# Notebook: a nanobody against a Marinitoga RNA-binding protein

The target is a tRNA synthetase RNA-binding protein from an unclassified Marinitoga; the sequence shown may be one domain of it. The binder is a nanobody, and residues are numbered sequentially along each chain as shown.

Target sequence: MRLDKFLKTHRIIKRRTIANELAKSGKIQKNGKNLKPSYEVKIGDTIDILLYNKKIIFKVLEDYKIELLQEINVNKNT

Starting nanobody: QVKLEESGGGSVQAGGSLRLSCAASGHVSALLYIGWFRQVPGKEREGVARIFLANGNTWYADSVRDRFTISQDNAKNTVYLQMNSLKLEDTAIYYCTLFGPFGEFTPEEVDVWGQGTQVTVSS

Predicted complex (target, then binder):
């Protein structure tokens, strides 16, 4: 499944075209490397998302489900 | 497909309390926000409170801070808005919303809207 479709399917982004801007700004990574919107997401992938005040690391499971692995720099009331 | 169903709206006297519920049907990723917007007639929709589903982190508008509490029950796939010390100014249609982690808490960034529930505060 393409990364842009994967992110839209999970509603992490509202439109697939938003994935291009997020990828260019380095907000979606695997092993410290920026992912393109066309990246073929694989079961077992570990993906980092850079949010406003935190970094989220998740694993791609069977049926392209998400398991949260780690969350760094948690803010209250944000 | 995700649908949001609000409940718990109604009429209450000023100083009273109401609890709104938002039940999500379908799969909702933990990497999403559920939040409440409200709309006063003649005004734009404004953000009230939101919660990040993965860790329960919350945010509140200044106008409702210390009076409203947003919480979640992951076992029931439900988010609650406890509204205490209600004021006349809290009268509005309240919308449950679902949105992604990258956007600001604004109506334009909302992915899914509930149908809305009326809250009326009277003196």
């Amino acid at each position: 499944m393409r990364l842009d479709k994967f992110l839209k399917t999970h509603r992490i982004i509202k439109r697939r075209t938003i994935a291009n801007e997020l990828a260019k700004s380095g907000k979606i990574q695997k092993n410290g490397k920026n992912l393109k919107p066309s990246y073929e997401v694989k079961i077992g992938d570990t993906i980092d998302i850079l949010l406003y005040n935190k970094k989220i690391i998740f694993k791609v499971l069977e049926d392209y489900k998400i398991e949260l692995l780690q969350e760094i720099n948690v803010n209250k009331n944000t | 497909q995700v649908k949001l169903e609000e409940s718990g709206g109604g009429s209450v006297q000023a100083g009273g309390s109401l609890r709104l519920s938002c039940a999500a049907s379908g799969h909702v990723s933990a990497l999403l926000y559920i939040g409440w917007f409200r709309q006063v007639p003649g005004k734009e929709r404004e953000g009230v409170a939101r919660i990040f589903l993965a860790n329960g982190n919350t945010w509140y508008a200044d106008s409702v801070r210390d009076r409203f509490t947003i919480s979640q029950d992951n076992a029931k796939n439900t988010v609650y808005l406890q509204m205490n010390s209600l004021k006349l100014e809290d009268t509005a249609i309240y919308y449950c919303t679902l949105f992604g982690p990258f956007g600001e808490f604004t109506p334009e960034e909302v992915d899914v809207w509930g149908q809305g529930t009326q809250v009326t505060v009277s003196s």

Every complex and every binding outcome below is computed from models, not measured.

## 1. V to I at position 110

The starting design is the first running best. The edit is V to I at position 110, late in the binder's CDR3. The old V makes a hydrogen bond through its own backbone to the target's K14.

All told, the variant is predicted to bind the target no differently, so V stays. The new I keeps the same backbone hydrogen bond to K14. Both side chains are greasy and branched, which probably explains why the swap changes so little.

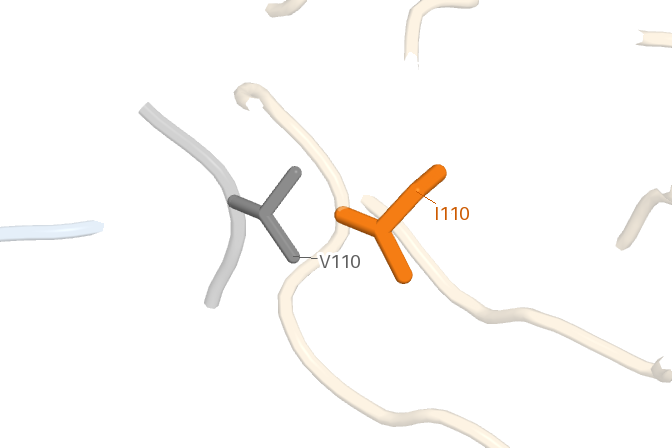
V to I at position 110 of the binder, with the old side chain in gray and the new one in orange; no target residue, which would be blue, lies close enough to be drawn. Each close-up shows one of several predicted models, with close polar atoms joined by dashes; only those that persist from model to model count as bonds in the text.

## 2. L to F at position 31, with D to G at position 111

Two edits come together. In CDR1, L31 rests against the target's I56, F58 and I66, a greasy patch. In CDR3, D111 sits against the target's R11 and forms a salt bridge with it. The edits are L to F at position 31 and D to G at position 111.

With both edits in place, predicted binding falls, and neither is kept. The model doesn't settle on a reliable placement for either new residue, so there are no new contacts to read. G has no charge to offer R11, which may contribute, but this pair cannot show how the loss divides between the two positions.

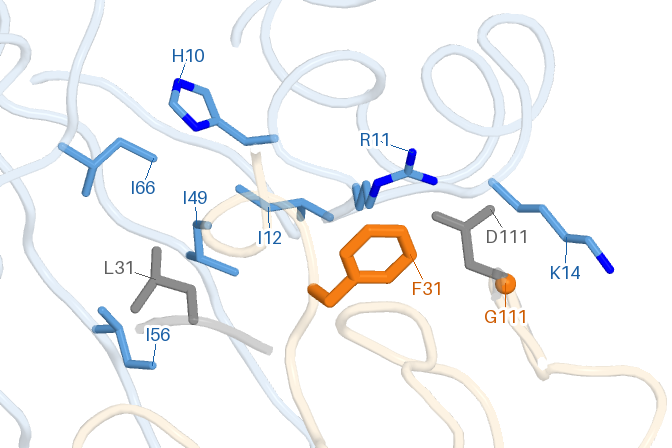
L to F at position 31 and D to G at position 111, laid onto the earlier design's pose, near target residues R11, K14, I56 and I66.

## 3. D to N at position 111

This step takes position 111 by itself, with D to N. The running best still has D there, packed against the target's R11 and joined to it by a salt bridge.

It seems that this edit, when placed in the running best, is unfavorable to predicted binding, so D remains. The new N has no dependable modeled position. The likely reason is charge: N is close to D in size but neutral, so it cannot form a salt bridge with R11.

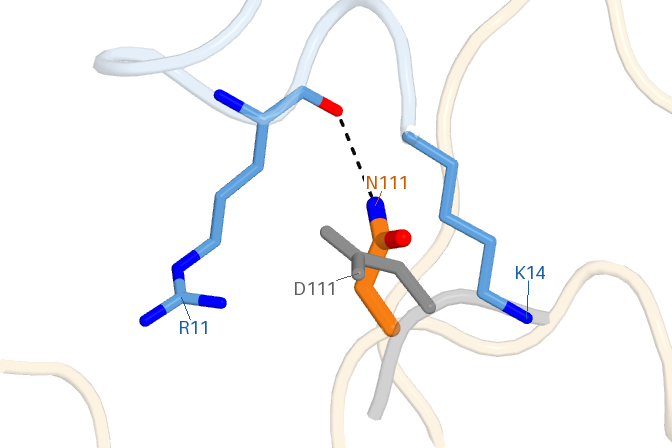
D to N at position 111 of the binder, near target residues R11 and K14.

## 4. R to F at position 50, with N to F at position 57

Both edits fall in CDR2: R to F at position 50 and N to F at position 57. Neither old residue holds a lasting contact with the target.

As a result of the paired edits, predicted affinity toward the target is lost, and both are dropped. The new F side chains are not placed reliably either. The contacts therefore don't explain the result, and the pair cannot say which F does the harm, or whether both do.

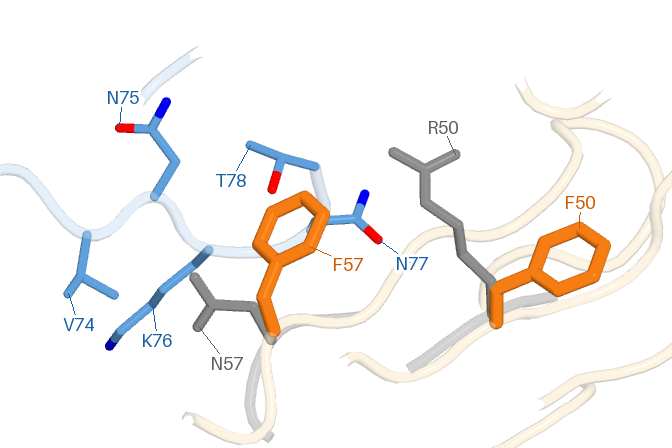
R to F at position 50 and N to F at position 57, laid onto the earlier design's pose, near target residues V74 to T78.

## 5. T to Q at position 58

T58 is also in CDR2, and it too has no steady contact with the target. The edit is T to Q.

The predicted interaction between the target and this variant is unaffected, and T is retained. The new Q finds no steady partner. Elsewhere, the binder's F52 lets go of the target's I56, apparently at no real cost. Swapping one polar side chain for another away from the main contacts probably matters little.

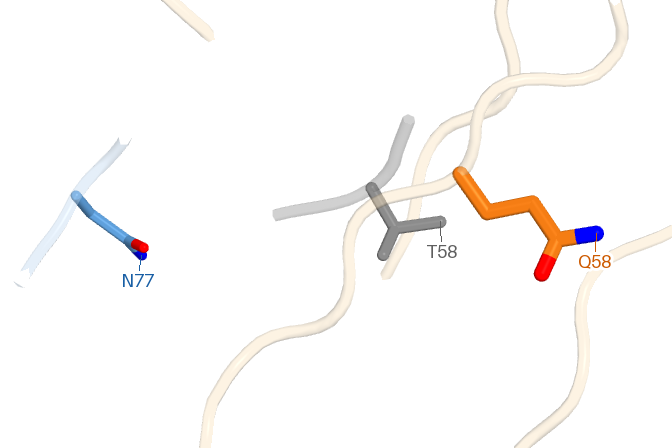
T to Q at position 58 of the binder, near target residue N77.

## 6. L to N at position 32

L32 sits in CDR1, beside the L31 of step 2. Its greasy side chain lies against the target's R11, a charged residue. The edit is L to N.

All told, the variant is predicted to bind the target far more strongly. N32 is carried forward, and this design becomes the running best.

The N side chain now hydrogen-bonds to the backbone of the target's H10 and R11. Around it, the binder's H27 reaches H10, while P101 packs on I56 and gains a backbone hydrogen bond to K54. Some contacts go: F52 with I56, N55 with E71, and F102 with L22. A plausible reason for the net gain is polarity, since N can hydrogen-bond to exposed backbone and L cannot.

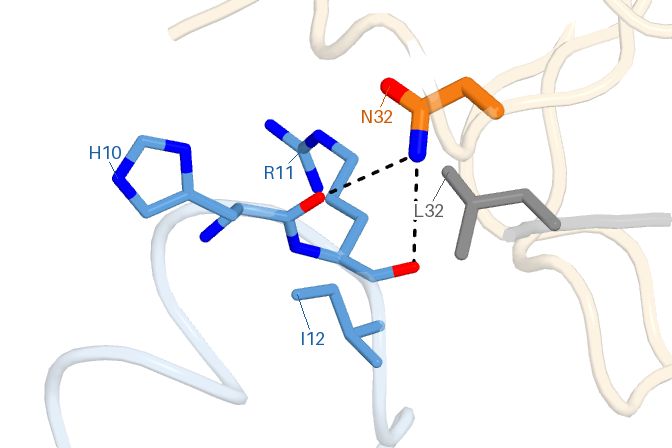
L to N at position 32 of the binder, near target residues H10, R11 and I12.

## 7. L to I at position 31, with P to V at position 101

In the new running best, L31 reaches further than before, touching the target's I12, I56, F58, I66 and L68. In CDR3, P101 packs on I12 and I56, and its backbone hydrogen-bonds to K54. The edits are L to I at position 31 and P to V at position 101.

With the two edits in place, predicted binding falls sharply, and the running best stands. Neither new side chain is modeled in a dependable position. Both remain greasy, so loss of greasiness is not the explanation; the shapes differ, but the pair leaves the cause unassigned.

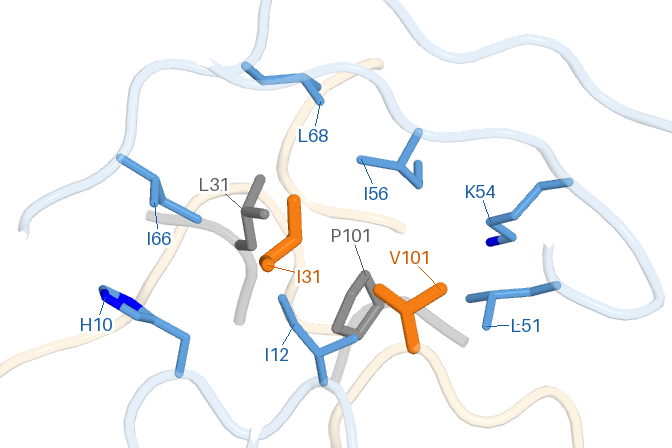
L to I at position 31 and P to V at position 101, near target residues I12, K54, I56, I66 and L68.

## 8. E to Q at position 109

E109, in CDR3, makes only a slight contact with the target's K14. The edit is E to Q, which removes the negative charge and keeps nearly the same size.

It seems that this edit, when placed in the running best, is inconsequential for predicted binding. E stays for now. Q109 has the same marginal contact with K14, which suggests that the charge at this position contributes little.

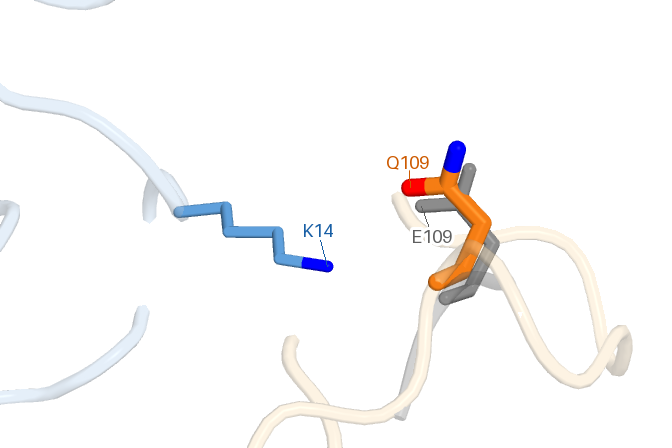
E to Q at position 109 of the binder, near target residue K14.

## 9. A to W at position 30

A30 is a small CDR1 residue that just grazes the target's I66. The edit is A to W, exchanging one of the smallest side chains for the largest.

As a result of the edit, much of the predicted affinity toward the target is lost, and A is kept. The model gives no trustworthy position for the W. Its bulk may simply be too much next to L31, which occupies the greasy patch, though no new contacts are available to confirm that.

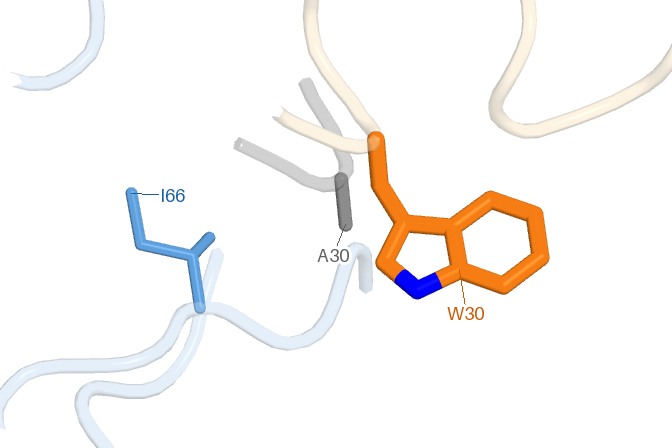
A to W at position 30 of the binder, near target residue I66.

## 10. G to S at position 103

G103 is in CDR3, next to F102, but has no steady contact with the target itself. The edit is G to S.

The predicted interaction between the target and this variant is unaffected, so the running best keeps G. S103 makes no steady contact either. The added side chain is small, and it probably finds room without disturbing its neighbors.

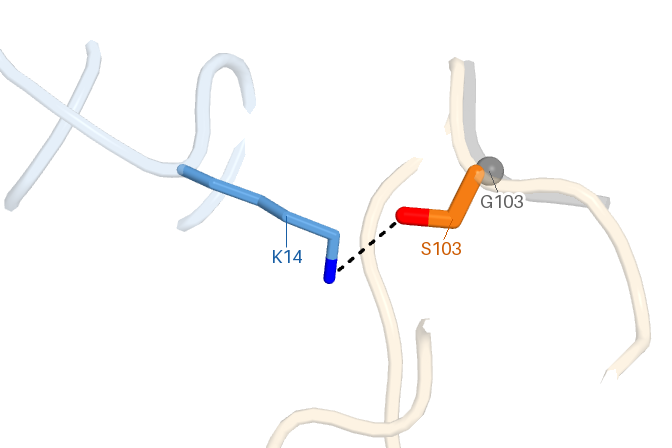
G to S at position 103 of the binder, near target residue K14.

## 11. L to Y at position 31

Position 31 comes up again, now without a partner edit. L31 still covers the target's I12, I56, F58, I66 and L68. The edit is L to Y.

All told, the variant is predicted to bind the target far more weakly, and L remains. The Y has no reliable modeled placement. Y is larger than L and carries a polar hydroxyl, so either its size or its polarity may suit this greasy patch poorly.

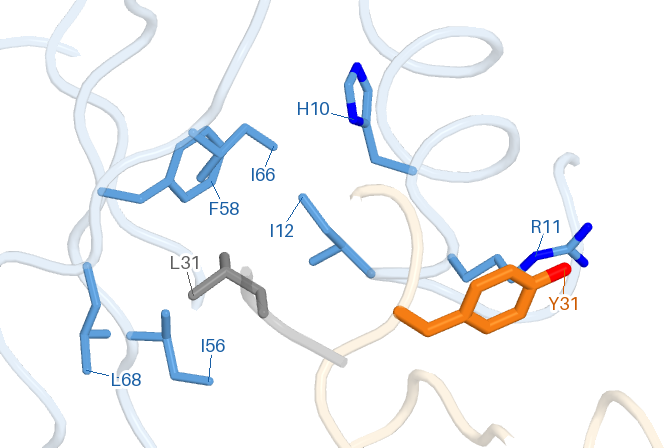
L to Y at position 31 of the binder, laid onto the earlier design's pose, near target residues I12, I56, F58, I66 and L68.

## 12. E to W at position 108

E108, in CDR3, hydrogen-bonds to the target's K14 through its own backbone. The edit is E to W, a drastic change of side chain.

With W in place, predicted binding stays level, and E is retained. The backbone hydrogen bond to K14 is still there. Because that contact doesn't depend on the side chain, even a large, uncharged replacement is probably tolerated.

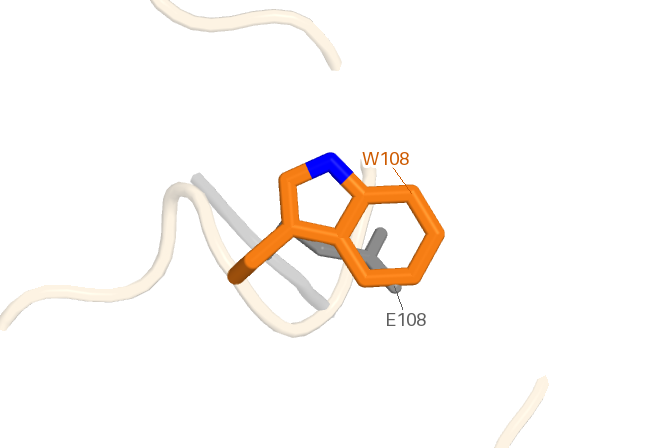
E to W at position 108 of the binder, with no target residue close enough to be drawn.

## 13. N to W at position 32, with F to S at position 102

N32 is the residue brought in at step 6, hydrogen-bonded to the backbone of the target's H10 and R11. F102, in CDR3, has the broadest reach of all: I12, I13, I49, L51, Y52, K54 and I56. The edits are N to W at position 32 and F to S at position 102.

It seems that this pair, when placed in the running best, is strongly unfavorable to predicted binding. Neither edit is kept. W32 holds a hydrogen bond to the backbone of H10 and packs on H10 and R11, but S102 is left with L51 and a hydrogen bond to the backbone of I12. The binder's V2, H27 and E108 also lose contacts, while S29, F52 and P101 gain some. S is far smaller than F, which fits the shrunken contact at position 102, but the blame cannot be divided here.

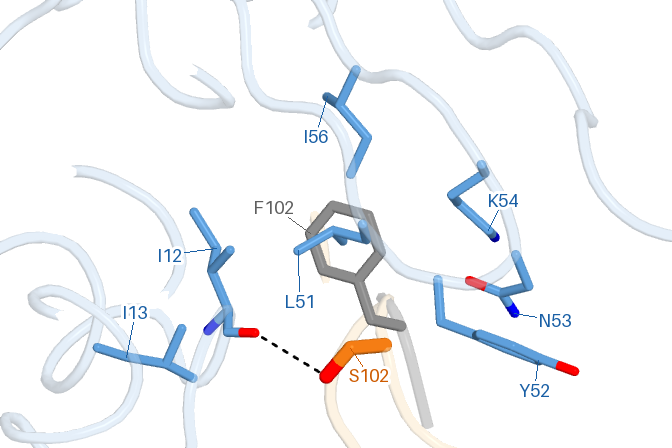
F to S at position 102 of the binder, near target residues I12, I13, L51, Y52, K54 and I56.

## 14. F to L at position 102

Here position 102 changes alone, from F to L. The running best has F in place, with the same broad set of target contacts as in step 13.

As a result of the edit, much of the predicted affinity toward the target is lost, and F stays. L102 keeps only I49, L51 and I56. The binder's H27 also leaves H10, although F52 picks up E71. L is greasy but smaller than F and has no aromatic ring, so greasiness alone is apparently not enough here.

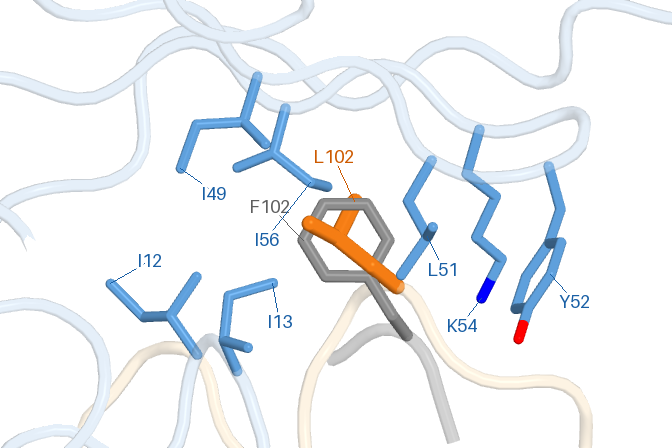
F to L at position 102 of the binder, near target residues I12, I13, I49, L51, Y52, K54 and I56.

## 15. V to A at position 110

Position 110 returns, this time with V to A. V110 still makes its backbone hydrogen bond to the target's K14.

The predicted interaction between the target and this variant suffers, and V is kept. A110 now only grazes K14, without the hydrogen bond. Since the bulkier I kept that bond in step 1, a side chain of some size may help hold the backbone in place.

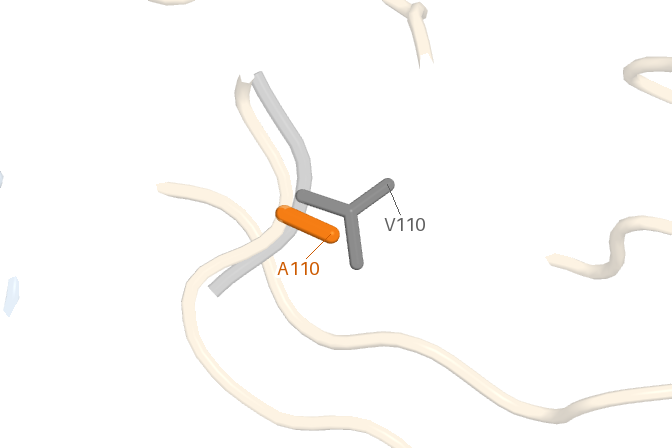
V to A at position 110 of the binder, with no target residue close enough to be drawn.

## 16. G to W at position 100

G100, in CDR3, comes only lightly near the target's R11. The edit is G to W.

All told, the variant is predicted to bind the target far more weakly, and G remains. Yet W100 itself makes plenty of contact, with R11, I12, I13 and K14. The binder's D111 also regains a salt bridge with R11, and F52 meets E71. Against this, S29 leaves H10, N32 loses its hydrogen bond to the backbone of H10, and F102 leaves I12. The large ring probably crowds out neighbors that matter more.

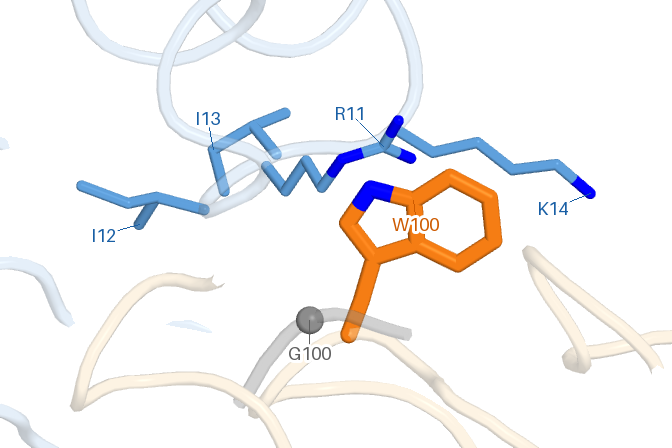
G to W at position 100 of the binder, near target residues R11, I12, I13 and K14.

## 17. F to Y at position 102, with E to Q at position 109

Two CDR3 edits come together: F to Y at position 102 and E to Q at position 109. F102 has its broad contacts from I12 across to I56, and E109 lightly touches the target's K14.

With both edits in place, predicted binding rises. Both are carried forward, and this design is the new running best.

Y102 now packs on R11, I12, I13 and K14, while Q109 touches K14 as lightly as E did. S29 gains a hydrogen bond to H10, N32 packs on R11, and F52 packs on E71. V2 and H27 give up contacts, and N32 loses its hydrogen bond to the backbone of R11. The same E to Q was neutral alone in step 8, so the gain most likely comes from Y. It keeps an aromatic ring and adds a polar hydroxyl, which may suit a surface where greasy and charged residues meet.

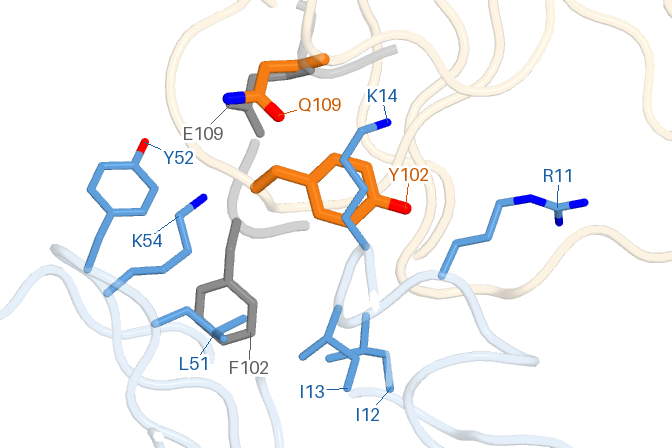
F to Y at position 102 and E to Q at position 109, near target residues R11, I12, I13, K14, L51, Y52 and K54.

## The overall best

The design from step 17 is the overall best. It differs from the start by N at position 32, Y at position 102 and Q at position 109, and is predicted to bind far more strongly. The modeled interface deserves only moderate confidence.

Final nanobody: QVKLEESGGGSVQAGGSLRLSCAASGHVSALNYIGWFRQVPGKEREGVARIFLANGNTWYADSVRDRFTISQDNAKNTVYLQMNSLKLEDTAIYYCTLFGPYGEFTPEQVDVWGQGTQVTVSS

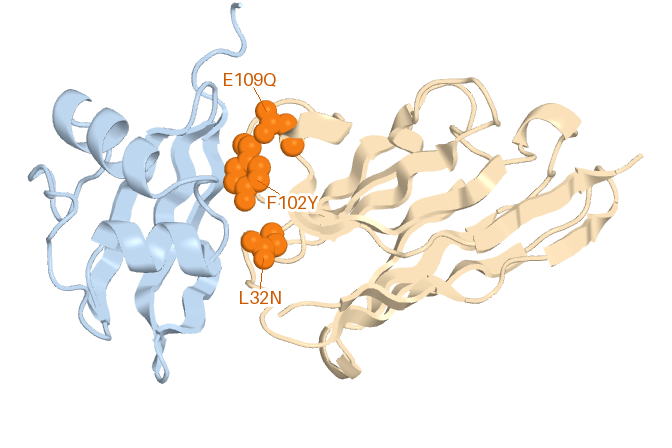
The whole final complex, with the target in pale blue, the binder in pale orange and the side chains that differ from the start as orange spheres.

## What this target wants from a binder

The predictions favor a greasy anchor at position 31 of the binder, over the target's I12, I56, F58, I66 and L68. L is the best choice tried. Y alone is much worse, and F and I also fail, though each was tested only alongside another edit.

Next to it, position 32 favors a small polar side chain that can hydrogen-bond to the target's backbone around H10 and R11. N far outperforms L; W was tried only with a second edit. Position 30 should stay small.

Position 102 needs an aromatic ring, and Y appears better than F against R11, I12, I13 and K14. L is much worse there, and S fails in a pair. Position 111 favors a negative charge facing the basic R11 and K14, since neutral N weakens binding. Position 110 accepts V or I but not A.

Positions 58, 103, 108 and 109 tolerate the changes tried, so they offer freedom more than strength. What to avoid is bulk beside the key contacts: W at position 100 touches more of the target, yet the predicted binding drops sharply. A new contact helps only if the better ones survive it.